Designing a minibinder for RecX

The binder covers a mostly helical face of the regulatory protein RecX from Sporomusaceae, where a leucine, a valine, a tryptophan and a tyrosine lie among basic and polar side chains. Every structure and binding outcome here comes from prediction, and none has been measured.

Target sequence: MNTSREVVKAALQMLQRRFYSKQELAEKLRRKGAAEEALQEALAQLEQWNYLNDQRLCKRQVLLKVQEGRYGRLRIEQILRQKGFAGEDVAEAWEAQEDELPSEEERALRLLQRRFRSGGEEEQRLLRFLWQRGFSAAVARRTVALYLADNGASS

Starting binder, 69 residues: PDEAVEERLAAFMEMNPGNKPVKAFFEYFKRGYRELRDNKDGEDPPEALEAILDRFIDALIDILEEEQQ

The two are predicted to dock like this:
Amino acid sequence: MNTSREVVKAALQMLQRRFYSKQELAEKLRRKGAAEEALQEALAQLEQWNYLNDQRLCKRQVLLKVQEGRYGRLRIEQILRQKGFAGEDVAEAWEAQEDELPSEEERALRLLQRRFRSGGEEEQRLLRFLWQRGFSAAVARRTVALYLADNGASS
Amino acid sequence: PDEAVEERLAAFMEMNPGNKPVKAFFEYFKRGYRELRDNKDGEDPPEALEAILDRFIDALIDILEEEQQ
């Protein structure tokens, strides 16, 4: 693909089927044979036309990962950075919808209640479990305290 | 199947909601797509749908380039 129009067409065909970060889209278009000059022109045009918008896409990806319910914010941010999103976009995406999402504490507590139904688990094991899932130390401590106060396993 | 394509097109519309010529073209294209879909029982192949989507993308690029000049 030697012209920006050819690259734009290929990009829109891909975007019509699913969403890509700017970095992922660029990488796949290079593998399809896009010339670098044509690629950079096409990416700039797609951004100008708002068909490529990492901030908007990142916001959607945060929502989907939160709804899956497996990970805390730190791990979700790591996953999204690995998918090519800038850290600034990831942070902004979280802040933009924070009030509409369940709190980190609420999500962590729900996860403990599902995973450790019988109770009797030691504090350190519960803390380690939440840390591994990407919850902050502060969230993990508050959540484990709430869980242990309830004897955590009431469904 | 057919609703998944319409959902895709609707999402694609929302990517650039403020462009009136593009919106008018999407509404016209949607009508044509529904007519092709309703003929699906008449042995229309998936290739016909892809050809329509390909022409849609070409027309979209033309509209966007004209808006930009």

Each trial mutates the incumbent, the best binder so far, and is compared with it.

1. Binder D58 forms salt bridges with target R5 and K9, L60 grazes target L12 and Y51, and L64 rests against target W49 and Y51. What is the predicted outcome of D58F, L60V and L64G? Greatly impaired binding, with no reliable pose. Lost charge pairing and lost packing may both contribute.

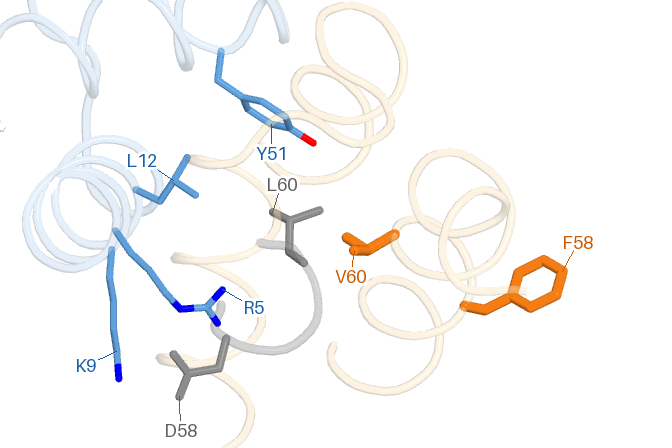
D58F and L60V overlaid on the earlier pose near target R5, K9, L12 and Y51, with old side chains gray, new ones orange and target residues blue. Only one of the repeated predictions is pictured each time, with dashes for its possible hydrogen bonds; only those that persist from model to model count as bonds in the text.

2. Binder R8 hydrogen-bonds to the backbone of target Q16 and R17, L60 is peripheral, and D62 pairs with target R5. Do R8M, L60M and D62V reduce predicted affinity? Yes, sharply, and no dependable complex emerges. Methionine and valine cannot make those polar contacts, though no single mutation can be blamed.

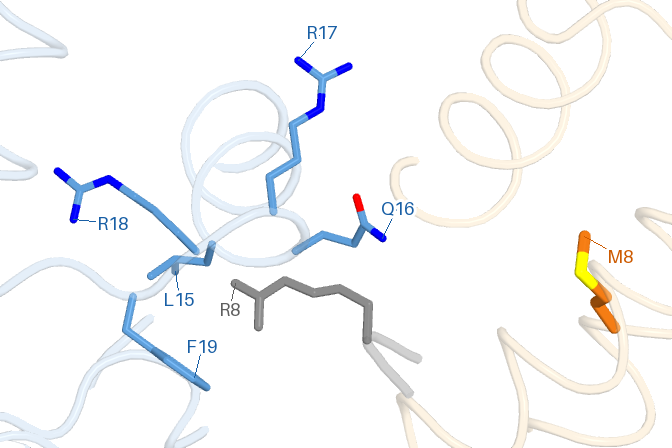
R8M overlaid on the earlier pose near target Q16 and R17.

3. Binder I57, on helix 3, nestles against target K9, L12 and Q13. Does I57D make the modelled association less stable? Yes, far less, leaving the binder's placement uncertain. Despite the nearby lysine, this spot probably needs nonpolar packing, and burying a carboxylate is costly.

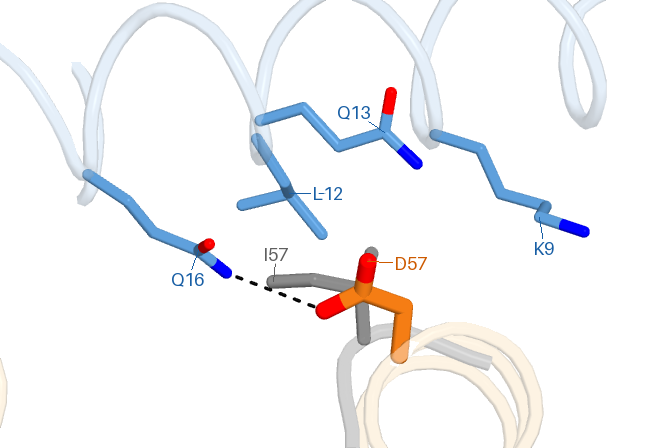
I57D beside target K9, L12 and Q13.

4. Binder M15, in a loop, touches target N50 and Y51, while E50 pairs with target R17 and D54 with target K9. How does predicted binding fare with M15R, E50N and D54S? It is severely impaired, without a trustworthy pose. Removing two acids and adding an arginine plausibly suits this basic surface poorly.

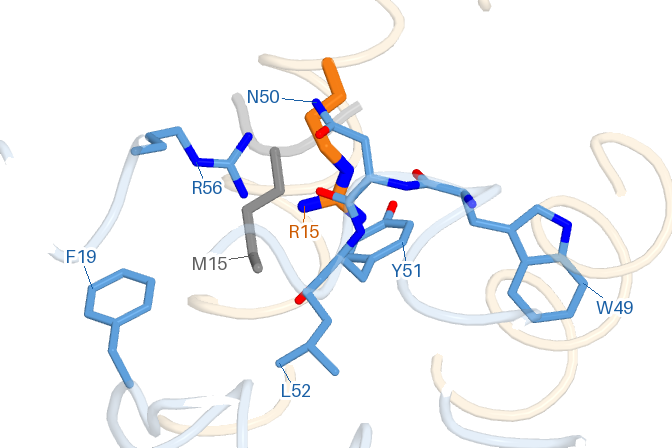
M15R overlaid on the earlier pose near target N50 and Y51.

5. Binder R8 contacts target Q16 and R17, F12 lies against target L12, Q16 and Y51, and I61 meets target R5, V8, K9 and L12. Do R8Q, F12D and I61W lower expected affinity? Yes, greatly, and no clear pose is found. Charge on a nonpolar patch, a crowded tryptophan and the missing arginine are all possible causes.

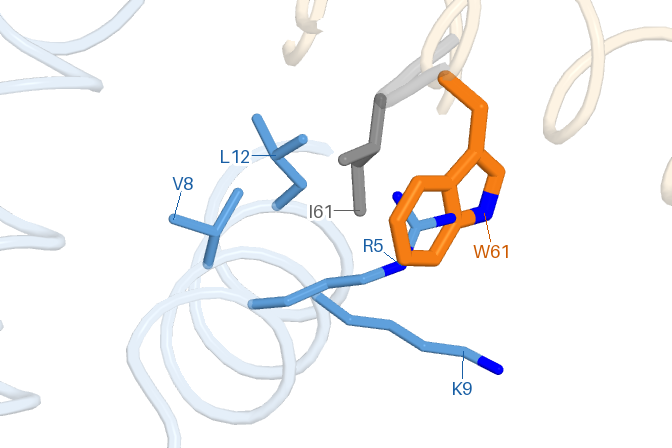
I61W overlaid on the earlier pose near target R5, V8, K9 and L12.

6. Binder M15 leans on target Y51, and its backbone hydrogen-bonds to target N50. Does M15P destabilize the predicted association? No, it becomes more stable, and this variant is the new incumbent. Proline packs against both residues and may stiffen the loop in a useful shape. Binder R8 also shifts, now hydrogen-bonding to target Q16 away from its backbone.

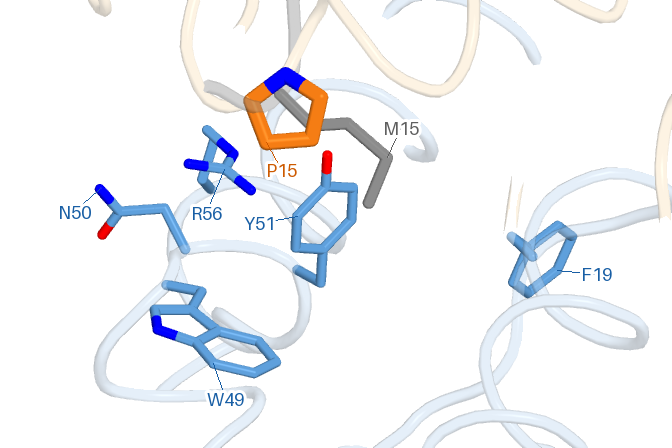
M15P beside target W49, N50 and Y51.

7. In the incumbent, binder L64 rests on target W49. What does L64H do to predicted binding? It leaves it about the same, so the mutation is not kept. Histidine packs against target W49 and Y51 and hydrogen-bonds to Y51, a gain perhaps offset by the cost of shielding a polar ring from water.

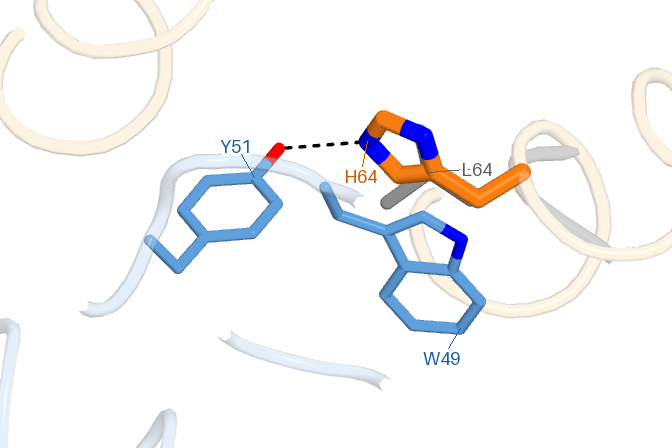
L64H beside target W49 and Y51.

8. Binder R8 hydrogen-bonds to target Q16 close to the like-charged R17, while L53 and L60 only brush target Q16 and Y51, respectively. Do R8N, L53R and L60N reduce computed affinity? Yes, heavily, with no settled pose. Asparagine lacks arginine's reach, and the two leucines may support the binder's own fold.

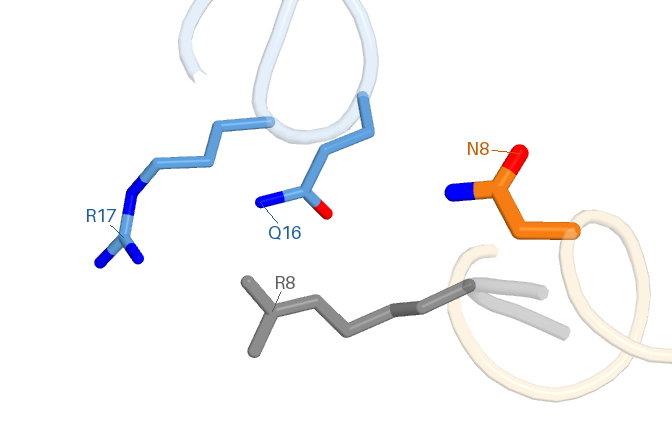
R8N overlaid on the earlier pose near target Q16 and R17.

9. Binder P15 sits against target N50 and Y51, I57 against target K9, L12 and Q13, and E65 contacts target R5 and W49. Is the modelled complex less stable with P15K, I57M and E65D? Yes, much less, and its arrangement is uncertain. A looser loop, altered packing or a shorter acid could each be responsible.

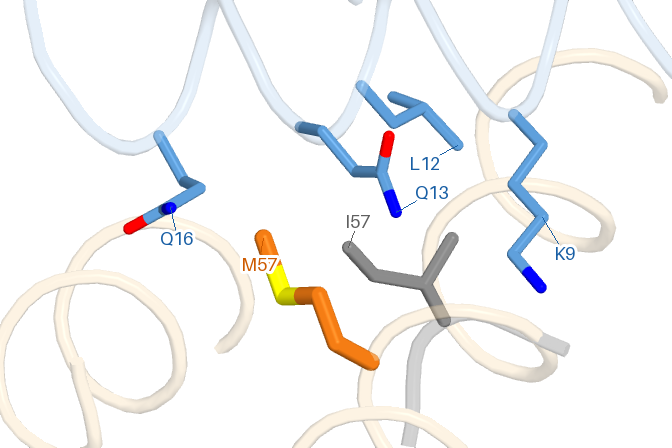
I57M overlaid on the earlier pose near target K9, L12 and Q13.

10. Binder A11 has no lasting target contact, F12 touches target L12, Q16 and Y51, and L53 skims target Q16. What outcome is predicted for A11R, F12L and L53M? Improved binding, and all three are carried forward. Binder R11 hydrogen-bonds to the backbone of target Q16 and R17 and packs against both, while the new leucine and methionine preserve their predecessors' contacts. The added arginine is a plausible explanation, but it is not tested alone.

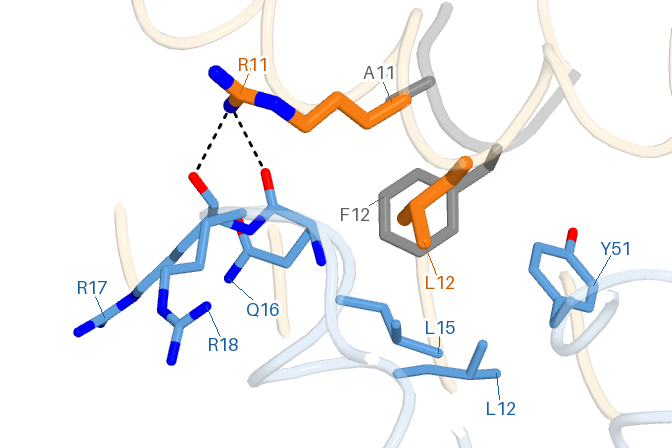
F12L and A11R beside target L12, Q16, R17 and Y51.

11. Binder A4 and G32 make no regular contact with the target, and L64 now touches target W49 and Y51. Do A4G, G32K and L64H reduce predicted affinity? No, they raise it, and all three join the incumbent. Binder H64 and N16 each gain a hydrogen bond to target Y51, though three hydrogen bonds elsewhere disappear, and G4 and K32 stay off the interface. L64H alone was neutral in an earlier background, so the source of the gain is unclear.

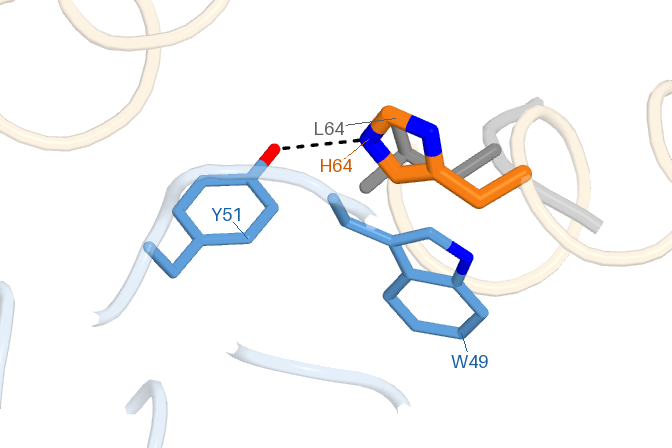
L64H beside target W49 and Y51.

12. Binder V22, on helix 2, has no persistent target contact. Does V22Q make the predicted association less stable? No, stability is about the same, and the incumbent stays. Glutamine only grazes target Y51. Binder N16 loses its bond to that tyrosine while D58 regains its salt bridge with target R5, changes that may cancel.

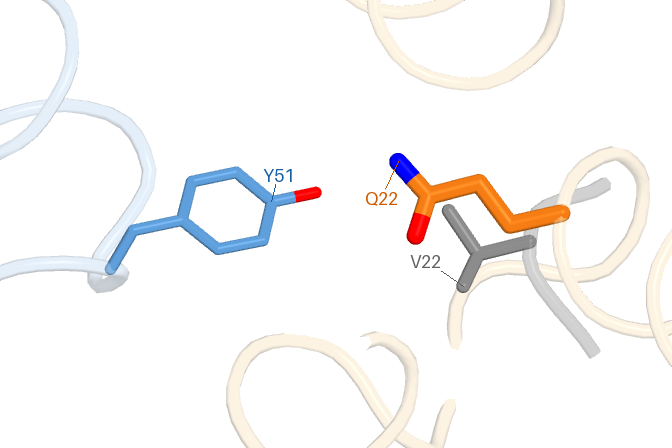
V22Q beside target Y51.

13. Binder P15 meets target N50 and Y51, E50 pairs with target R17, and D58 with target K9. How does modelled binding respond to P15Q, E50A and D58L? It is greatly impaired, and no convincing pose remains. The proline and two salt-bridging acids go together, so their shares of the loss cannot be separated.

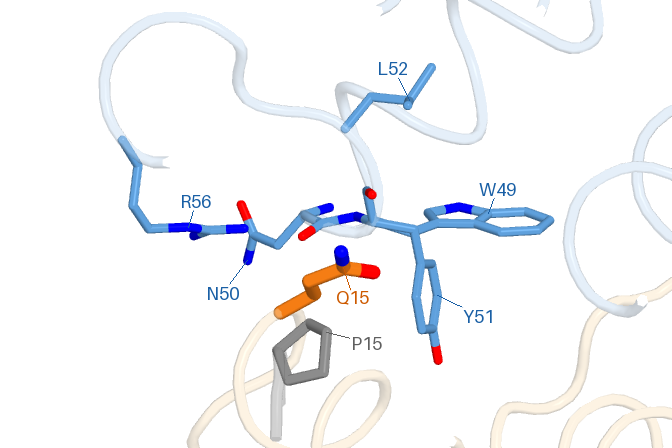
P15Q overlaid on the earlier pose near target N50 and Y51.

14. Binder R8 packs against and hydrogen-bonds to target Q16, near target R17. Does R8N alone reduce expected affinity? Yes, by a large margin. Asparagine still touches both residues and bonds to the Q16 backbone, but binder E50 loses its salt bridge with target R17, and binder R11 its packing on Q16. Arginine may organize these neighbors, although other contacts are gained and the size of the drop is not fully explained.

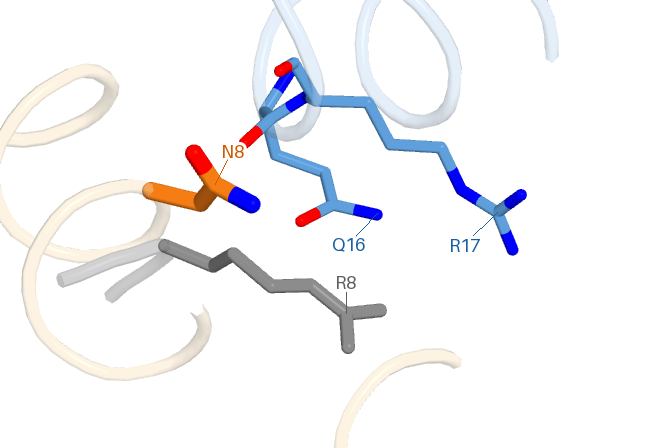
R8N beside target Q16 and R17.

15. Binder F25 and P46 lack consistent target contacts, while Q68 hydrogen-bonds to target Q48 and rests on target W49. Do F25S, P46R and Q68D destabilize the computed complex? No, stability is much the same, and none is adopted. Binder D68 hydrogen-bonds to both target residues, probably a fair substitute for glutamine, and the other two remain off the interface.

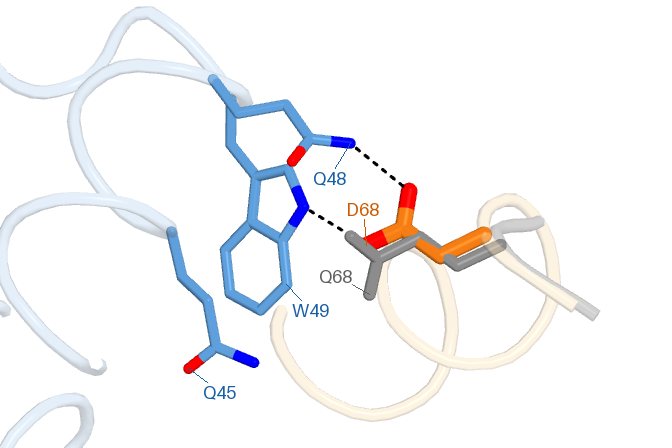
Q68D beside target Q45, Q48 and W49.

16. Binder D62 forms a salt bridge with target R5. What is the predicted effect of D62S? Essentially unchanged binding, so the incumbent stands. Serine scarcely reaches R5, but binder E65 keeps its own salt bridge and now packs against that arginine too, which may make D62 dispensable.

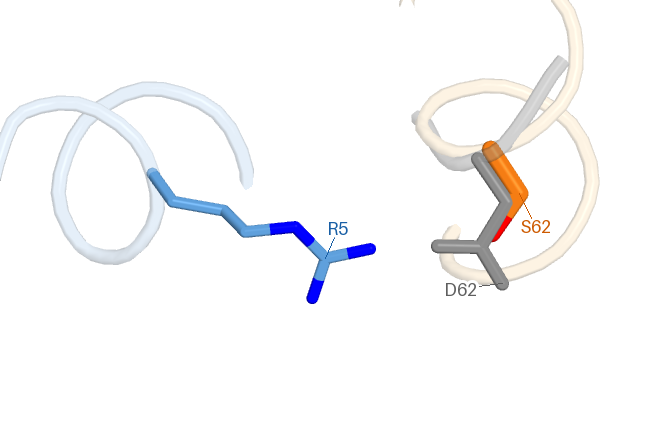
D62S beside target R5.

17. Binder E65 pairs with target R5 and lies against target W49. Does E65K lower predicted affinity? Yes, it reduces it. Lysine keeps the tryptophan contact but loses the salt bridge and probably repels R5. Contacts regained by binder D54 and D58 apparently do not compensate.

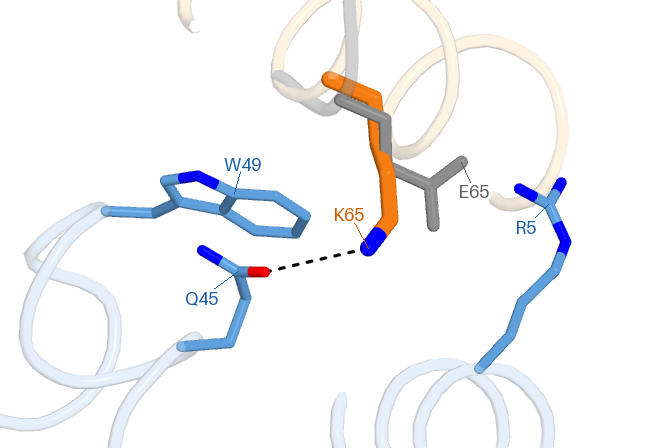
E65K beside target R5, Q45 and W49.

18. Binder I61 fits among target R5, V8, K9 and L12. Does I61K make the modelled association less stable? Yes, far less, with no credible pose. A positive charge probably fits badly on a nonpolar patch flanked by two basic residues.

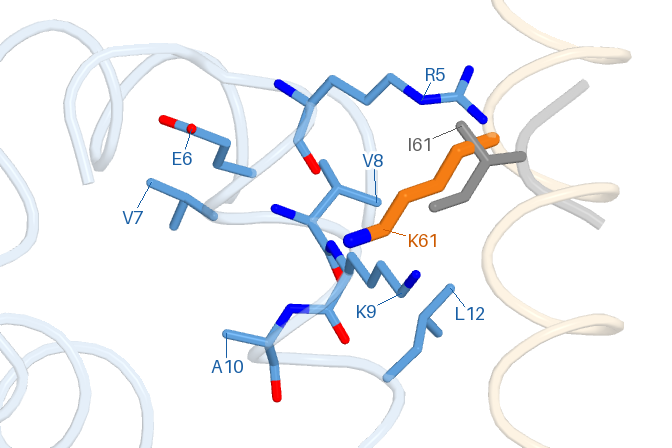
I61K overlaid on the earlier pose near target R5, V8, K9 and L12.

The best design overall comes from trial 11 and carries A4G, A11R, F12L, M15P, G32K, L53M and L64H. It is predicted to bind far better than the starting binder, with a confidently modelled interface.

Final sequence: PDEGVEERLARLMEPNPGNKPVKAFFEYFKRKYRELRDNKDGEDPPEALEAIMDRFIDALIDIHEEEQQ

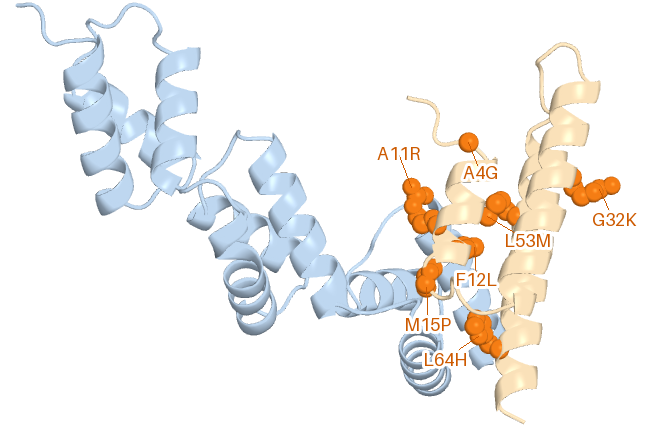
The final complex, with the target pale blue, the binder pale orange and side chains that differ from the start shown as orange spheres.

The predictions favor a nonpolar center, with binder I57 and I61 covering the patch around target L12 and the stalk of target K9. Around it they favor acids: binder E65 facing target R5 has the clearest support, and D62 can give way to serine. Binder D54 and D58 pair with target K9, and E50 with target R17, but these are only tested in combinations.

Near target Q16 and R17, the models favor arginine at binder position 8, and the best design adds another at 11 beside leucine at 12. Against target N50 and Y51 they favor proline at binder position 15, while either leucine or histidine at 64 suits target W49 and Y51. The changes to avoid are aspartate at binder position 57, lysine at 61 or 65, and asparagine at 8.